# Substitutions in a nanobody against a PadR-domain protein

The target is a transcription regulator PadR N-terminal domain-containing protein from unclassified Theionarchaea.

Target sequence: MDKISERMLITIYGLGIKEEKRPSVDRIPPHCSSSGLKAIFSDIPKTTFYRKLNKLEKDKYILIKKKKRLSRYYEIINGQKIVIPSKYSQSREVKLTEKGKEIVSGLLISEFLTNIDVYFGKKRKRILFIDAVEYIRTHYQVEIHTALFHLWHHIWKRNLPIDLRDLGERITKER

Starting nanobody, numbered sequentially along the chain: DVQLVESGGGLVQPGGSLRLSCAASESMLNYIIMAWYRQGPGEQRELVAVIFLFVLEFYADSVKGRFTISRDNAKNMVYLLMSNLRPEDTAVYYCNRFTRGPWGQGTQVTVSS

Structure prediction before any mutation:
Amino acid sequence: MDKISERMLITIYGLGIKEEKRPSVDRIPPHCSSSGLKAIFSDIPKTTFYRKLNKLEKDKYILIKKKKRLSRYYEIINGQKIVIPSKYSQSREVKLTEKGKEIVSGLLISEFLTNIDVYFGKKRKRILFIDAVEYIRTHYQVEIHTALFHLWHHIWKRNLPIDLRDLGERITKER
Amino acid sequence: DVQLVESGGGLVQPGGSLRLSCAASESMLNYIIMAWYRQGPGEQRELVAVIFLFVLEFYADSVKGRFTISRDNAKNMVYLLMSNLRPEDTAVYYCNRFTRGPWGQGTQVTVSS
């Protein structure tokens, strides 16, 4: 299994994504829909992304269900938000199978035990990924999902040693 | 430092069940990964099951379908429910922070008729 497909499975589980503020009513979370996942993987060509998604379904790591739901919008009338039904829409909900969850659990074990190069100020160290996660969590009081999102985003985008102090400080500033 | 205390071992007949417990001296929310290991006579310690803070689980092939790992964060406990036990499951069982930190004394499980 290639690295993009592995990240897709981890993302479908709900890890390595930015925590969203309260979503609108009736919206499937982005990591649970095919179009939402494509948006998360915007740097991957559309044809390549859907070919990999369809292969994951064919291999029974995921289930894709067409879900008919009422599209809703709201208008502000006399200062009140009134929800108005508009029309039916169809979305493609994505879920992990039990086979998919087993793969994700094995991938996470391997990932947490991977050595990465990091900086602590001027000092370069090679540490386990889990130690980097715990450093961010404990020194900056960051929740595990947020720590994972920023660490994986940095690794995936930059492929450079991470300065854990700079990263932690940036995370706390953005709060 | 963290102290982990294993309990619940004993002598059981083949096909029987046991529930092992692991008590932590501090909040279980500090532990991203908890795991059960086992070590038979003259053998190396081997991974049995893993549980993540976000409730994802992993099992060694030899115990899939028979063992269940769980955690109770409010009680600072990790459990290993063992069913359909076999003689080859005989070992000292340990819980640990995924090989990080000190090992406890473990709890002996013996499967014999």

Every structure and binding outcome here is predicted, not measured.

## 1. p.Asn30Asp + p.Glu57Asp + p.Arg100Leu

In the starting nanobody, Asn30 grazes target Arg137, and Glu57 makes a backbone hydrogen bond to target Ser105. Arg100 in CDR3 rests on target Ile130 and forms salt bridges with Asp131 and Glu134.

Predicted binding is much weaker. No reliable pose emerges, so blaming the lost positive charge is only a reasonable guess. The starting design remains the incumbent.

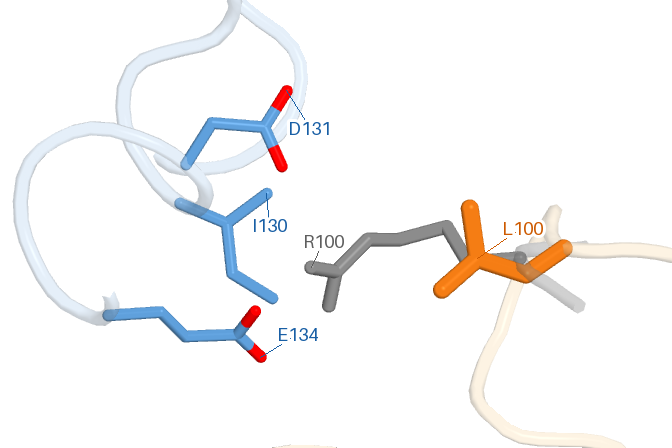
Here p.Arg100Leu is overlaid on the earlier pose, with the old side chain gray, the new one orange, and target Ile130, Asp131 and Glu134 blue. These views use one predicted model apiece and draw its polar contacts as dashes; some don't hold up in repeat predictions, and the text doesn't count them.

## 2. p.Leu53Phe + p.Leu56Met

Both substitutions fall in CDR2, where Leu53 just reaches target Arg137 and Leu56 lies against target Tyr13, Val104 and Ser105.

The modelled interaction gets weaker, and neither is kept. Met56 trades target Val104 for Leu108, while binder Phe54 loses its backbone hydrogen bond to target Tyr13, suggesting that the loop sits less well.

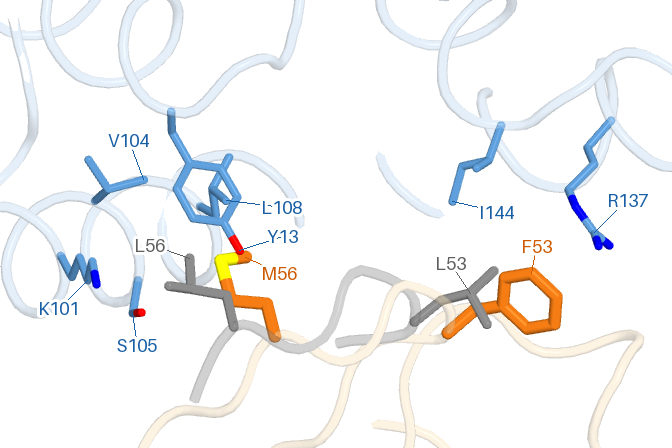
The substitutions p.Leu53Phe + p.Leu56Met appear with target residues including Tyr13, Ser105, Leu108 and Arg137.

## 3. p.Val55Gly

This removes a CDR2 side chain that only brushes target Tyr13.

Predicted binding is stronger, making this candidate the incumbent. Gly55 has the same marginal contact, so the contacts do not explain the gain. Glycine may let the loop turn with less strain.

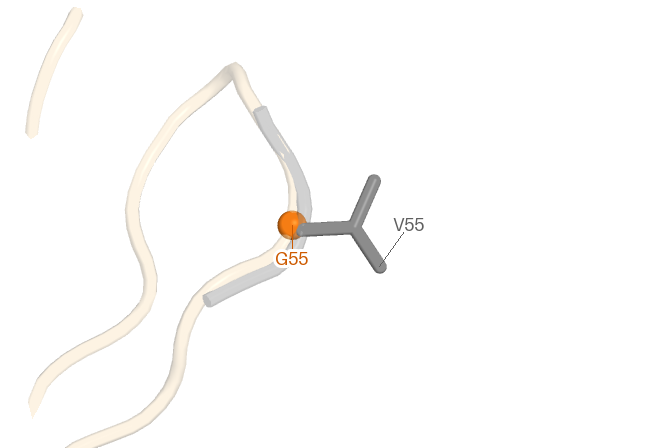
The site of p.Val55Gly is shown, with no target residue near enough to draw.

## 4. p.Tyr31Phe

Tyr31 in CDR1, which hardly meets target Glu134, loses its hydroxyl.

The substitution is predicted to be neutral and is not adopted. Phe31 is equally peripheral, so the hydroxyl probably contributes little.

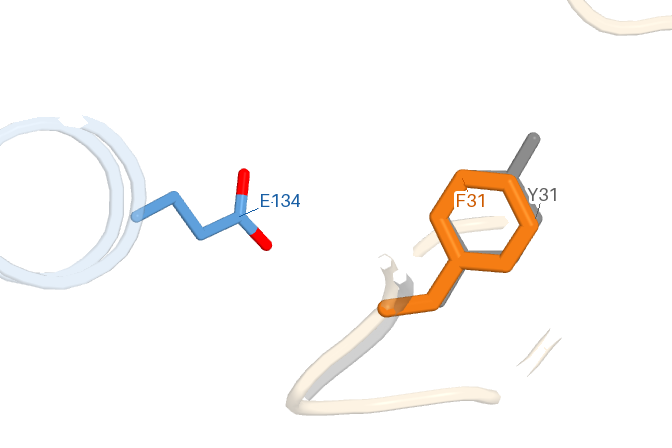
The substitution p.Tyr31Phe is shown beside target Glu134.

## 5. p.Tyr31Gly + p.Phe54Pro + p.Arg100Tyr

Binder Tyr31 grazes target Glu134, and Arg100 engages target Ile130, Asp131 and Glu134. In CDR2, Phe54 contacts target Tyr13, Leu15, Leu108 and Ile144, with a backbone hydrogen bond to Tyr13.

The modelled interaction gets far weaker, with no dependable pose, and the incumbent stands. Proline could distort CDR2, glycine could loosen CDR1, and tyrosine cannot form salt bridges, but these effects cannot be separated.

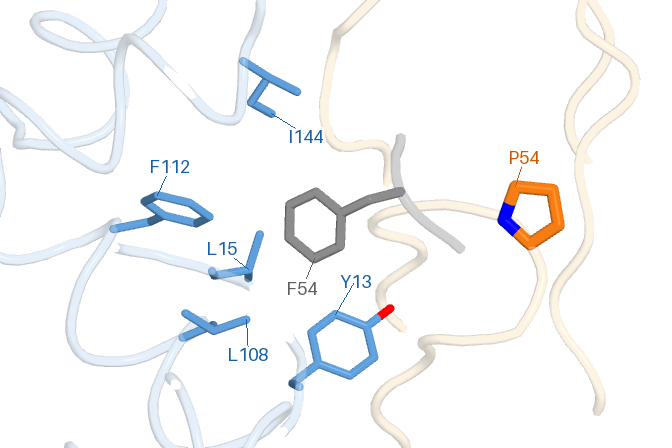
An overlay on the earlier pose places p.Phe54Pro among target Tyr13, Leu15, Leu108, Phe112 and Ile144.

## 6. p.Arg97Asn

Arg97 in CDR3 forms a salt bridge with target Glu134.

Replacing it is predicted to be strongly deleterious, so arginine stays. Asn97 makes no lasting target contact, and binder Phe54 shifts from target Leu15 to Leu148. This lone substitution suggests that position 97 needs arginine's reach and charge.

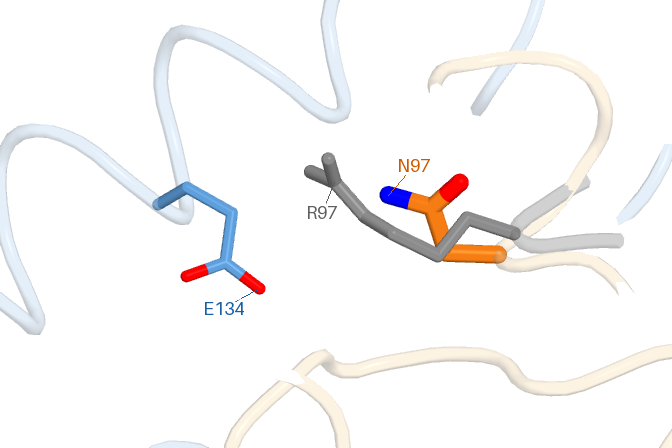
The close-up shows p.Arg97Asn with target Glu134.

## 7. p.Ile33Thr

Ile33 in CDR1 nestles against target Phe112 and Ile130.

With threonine, predicted binding is much weaker, and the candidate is dropped. The nanobody cannot be placed reliably, but a smaller, polar side chain is plausibly a poor match for this hydrophobic patch.

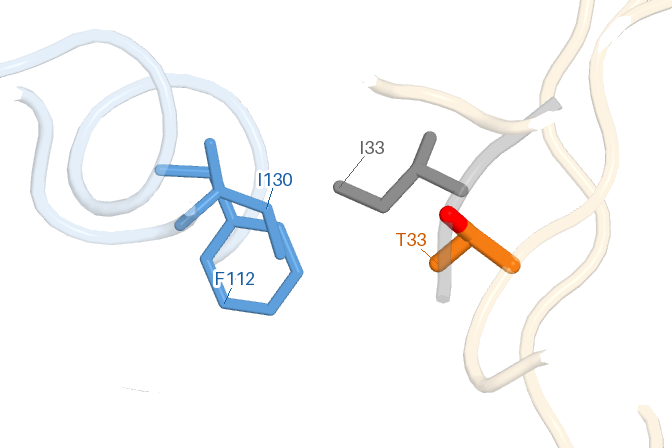
Target Phe112 and Ile130 are drawn beside p.Ile33Thr.

## 8. p.Ile33Leu + p.Phe98Tyr + p.Arg100Ile

Binder Ile33 touches target Phe112 and Ile130. In CDR3, Phe98 covers target Ile109 and Leu113, while Arg100 meets target Ile130, Asp131 and Glu134.

Together these make the modelled interaction much weaker, leaving the incumbent in place. Leu33 and Tyr98 contact only target Ile130, and Ile100 meets target Leu128 with no salt bridges. CDR2 contacts also rearrange, hinting that the whole nanobody shifts.

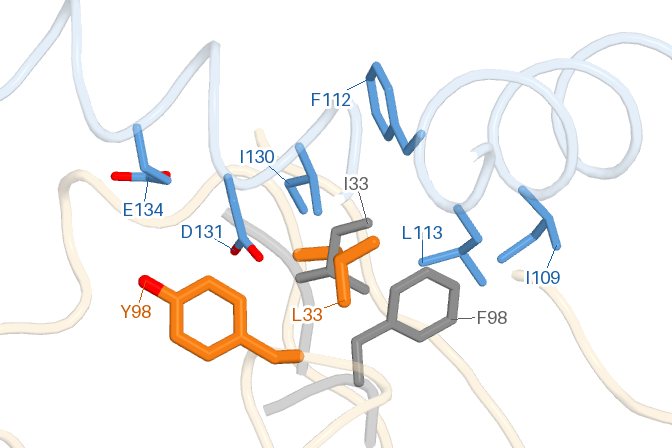
The pair p.Ile33Leu + p.Phe98Tyr appears with target residues including Ile109, Phe112, Leu113 and Ile130.

## 9. p.Leu29Ser + p.Ile33Leu

Within CDR1, Leu29 only skims target Arg137, while Ile33 sits against target Phe112 and Ile130.

The pair is predicted to be beneficial and joins Gly55 in the incumbent. Ser29 stays marginal, and Leu33 retains both hydrophobic partners. Binder Asn30, Ile32 and Phe52 gain contacts with target Thr138, Ile130 and Ser105, respectively, although binder Glu57 loses its backbone hydrogen bond.

Either substitution could be improving the fit. Leucine is evidently tolerated at 33, which points suspicion in candidate 8 toward CDR3.

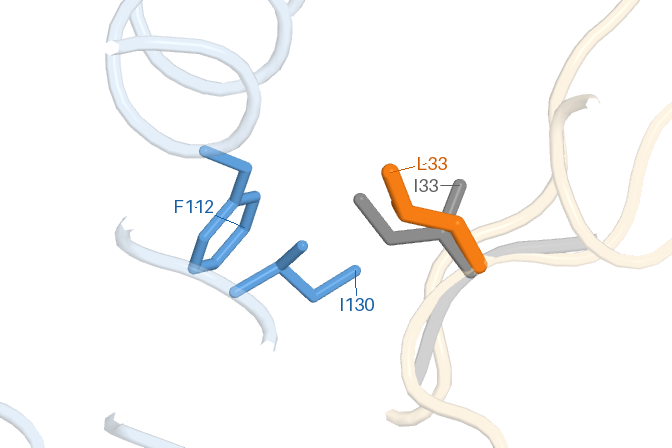
The substitution p.Ile33Leu is shown against target Phe112 and Ile130.

## 10. p.Phe52Tyr + p.Arg97Tyr + p.Phe98Trp

Phe52 in CDR2 lies along target Ser105, Leu108, Ile109 and Phe112. Binder Arg97 pairs with target Glu134, and Phe98 covers target Ile109 and Leu113.

Predicted binding is far weaker, and the set is discarded. Tyr52 and Trp98 preserve the packing, and Tyr52 even hydrogen-bonds to the target backbone at Ser105 and Ile109. However, Tyr97 finds no steady partner, and binder Arg100 also loses its bridge to Glu134. As in candidate 6, lost charge pairing is a likely cause.

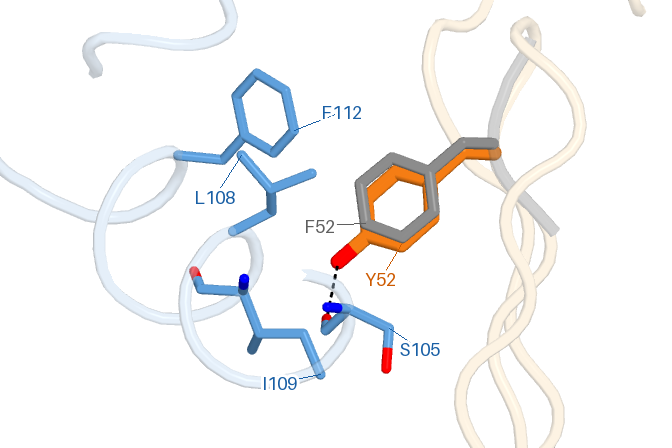
Target Ser105, Leu108, Ile109 and Phe112 are drawn around p.Phe52Tyr.

## 11. p.Ile32Leu + p.Arg100Gly

Ile32 in CDR1 fits among target Phe112, Ile130, Val133, Glu134 and Ile144. Binder Arg100 leans on target Ile130 and bridges to Asp131 and Glu134.

The modelled interaction gets much weaker, so the incumbent holds. Leu32 loses target Val133 and Glu134, Gly100 has no stable contact, and the salt bridge from binder Arg97 disappears too. Leaving the acidic patch unpaired probably hurts, though leucine's different branching may contribute.

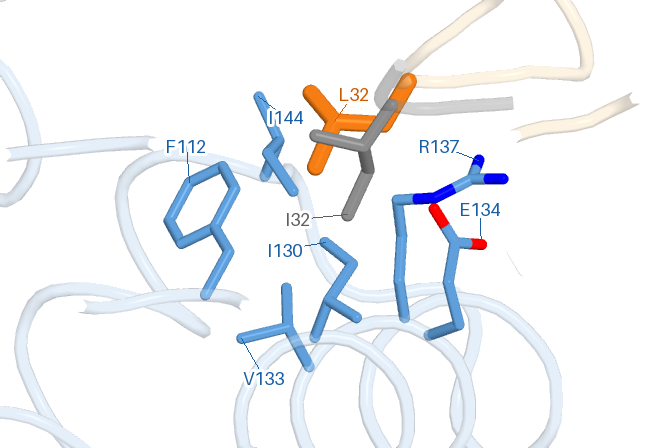
The view shows p.Ile32Leu among target Phe112, Ile130, Val133, Glu134, Arg137 and Ile144.

## 12. p.Leu53Ile + p.Phe54Asp + p.Glu57Thr

In CDR2, Leu53 lightly touches target Arg137 and Ile144, and Glu57 grazes target Ser105. Phe54 rests against target Tyr13, Leu15, Leu108 and Ile144.

Predicted binding is stronger, and all three enter the incumbent. Ile53 packs against target Arg137 and Ile144, and Thr57 restores the backbone hydrogen bond to Ser105. Asp54 hydrogen-bonds to target Tyr13 and His145 while still touching Ile144.

A site that holds an aromatic ring thus also offers donors to a carboxylate. That may explain the gain, but no single substitution can take the credit.

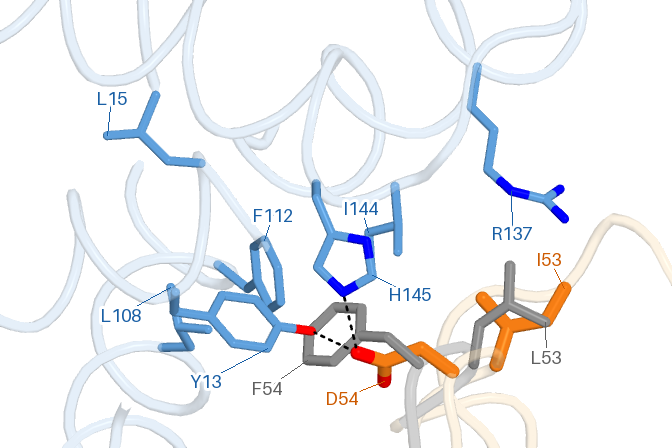
The pair p.Leu53Ile + p.Phe54Asp appears with target residues including Tyr13, Arg137, Ile144 and His145.

## 13. p.Asp54Glu + p.Arg97Lys + p.Phe98Ile

Binder Asp54 hydrogen-bonds to target Tyr13 and His145, Arg97 pairs with target Glu134, and Phe98 covers target Ile109 and Leu113.

This combination is predicted to be deleterious and is not kept. Glu54 loses the hydrogen bonds and touches target Ile17 instead, Lys97 holds no salt bridge, and Ile98 retains only Leu113. Every charge is conserved, so length and shape appear to matter too.

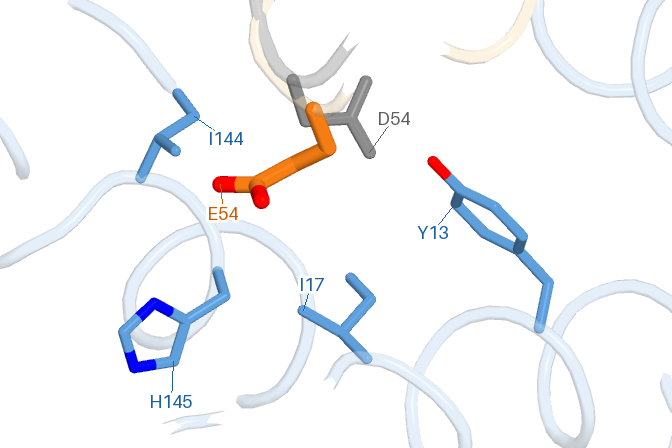
The substitution p.Asp54Glu is drawn with target Tyr13, Ile17, Ile144 and His145.

## 14. p.Ser29Thr + p.Leu56Val + p.Phe58Leu

In the incumbent, Ser29 now makes a backbone hydrogen bond to target Arg137. In CDR2, Leu56 contacts target Tyr13, Lys101 and Ser105, and Phe58 lies over target Ser105, Gly106 and Ile109.

Much weaker predicted binding rules this candidate out. Thr29 keeps the hydrogen bond, but Val56 and Leu58 scarcely reach the target, and binder Thr57 loses its bond to Ser105. The smaller side chains probably leave this helix poorly covered.

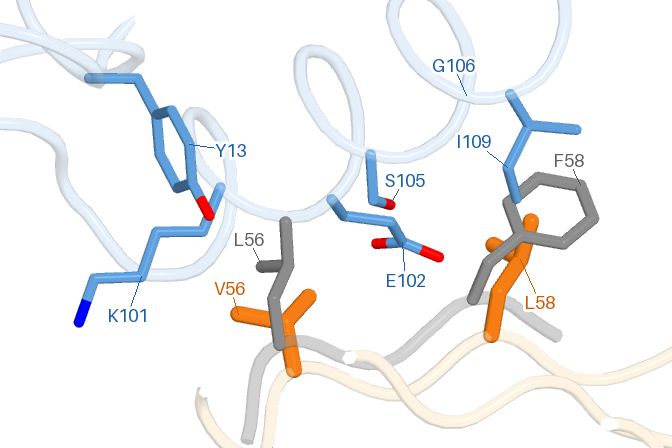
The pair p.Leu56Val + p.Phe58Leu is shown near target Tyr13, Lys101, Glu102, Ser105, Gly106 and Ile109.

## 15. p.Ser29Leu + p.Tyr31Val + p.Phe58Asp

Binder Ser29 has its backbone bond to target Arg137, Tyr31 brushes target Glu134, and Phe58 covers target Ser105, Gly106 and Ile109.

The modelled interaction gets far weaker, and nothing carries forward. Leu29 loses steady contact and Val31 stays peripheral. Asp58 hydrogen-bonds to Ser105 but leaves Gly106. The salt bridges from framework Lys64 to target Glu102 and from binder Arg97 to target Glu134 both vanish. Swapping a ring for a negative charge near Glu102 may be part of the cost.

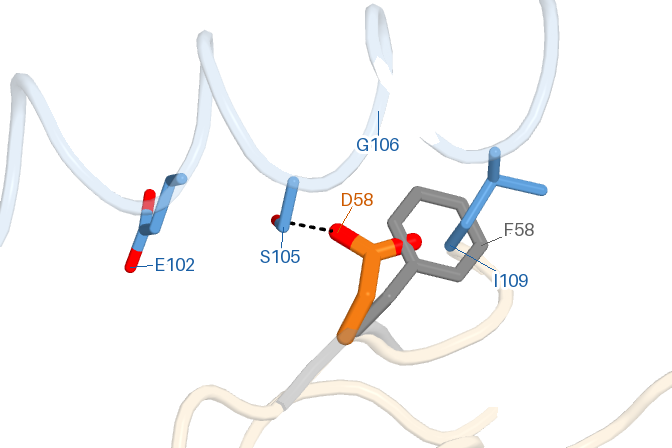
Target Glu102, Ser105, Gly106 and Ile109 are shown around p.Phe58Asp.

## 16. p.Phe58Tyr

This adds a hydroxyl to the CDR2 ring lying over target Ser105, Gly106 and Ile109.

Predicted binding is essentially unchanged, and the incumbent keeps Phe58. Tyr58 makes the same contacts, consistent with a flat ring suiting the shallow surface over a helical glycine.

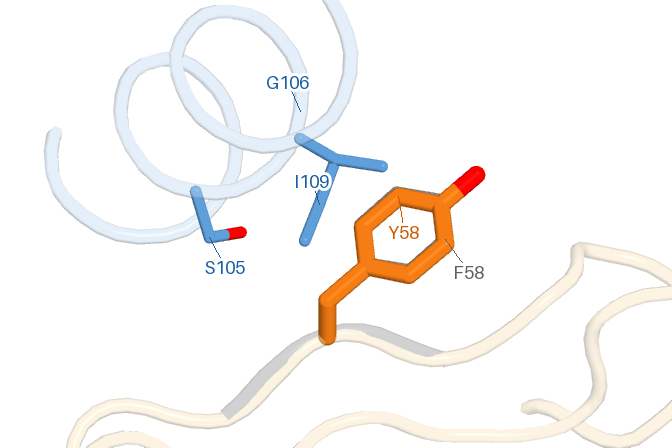
The substitution p.Phe58Tyr appears with target Ser105, Gly106 and Ile109.

## The final design and what the target wants

The best design is candidate 12, with predicted binding much stronger than at the start and a confidently modelled interface. It carries p.Leu29Ser + p.Ile33Leu + p.Leu53Ile + p.Phe54Asp + p.Val55Gly + p.Glu57Thr.

Final sequence: DVQLVESGGGLVQPGGSLRLSCAASESMSNYILMAWYRQGPGEQRELVAVIFIDGLTFYADSVKGRFTISRDNAKNMVYLLMSNLRPEDTAVYYCNRFTRGPWGQGTQVTVSS

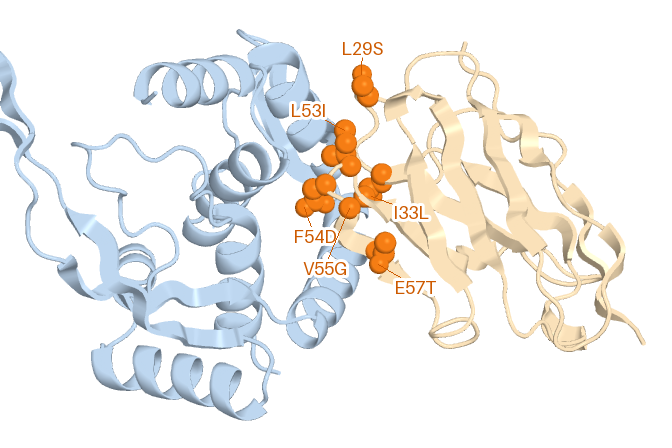
The final complex shows the target in pale blue and the nanobody in pale orange, with substituted side chains as orange spheres.

The predictions favor arginines at binder positions 97 and 100, facing the acidic patch of target Asp131 and Glu134. The evidence is cleanest for Arg97, since Arg100 is only ever replaced alongside other residues.

They also favor hydrophobic cover for target Ile109, Phe112, Leu113 and Ile130, supplied by binder Ile32, Phe52, Phe98 and leucine or isoleucine at 33. Around target Ser105 and Gly106, the preferred arrangement is binder Leu56 with an aromatic ring at 58, while Lys64 pairs with target Glu102. In CDR2, Gly55 is favored on its own, and Ile53, Asp54 and Thr57 as a group, with the short aspartate bonding to target Tyr13 and His145.

On this modelled evidence, avoid removing the CDR3 arginines, putting a small polar residue at 33, or shrinking 56 and 58 together. Do not assume that a like-charged replacement at 54 or 97 will keep the same contacts.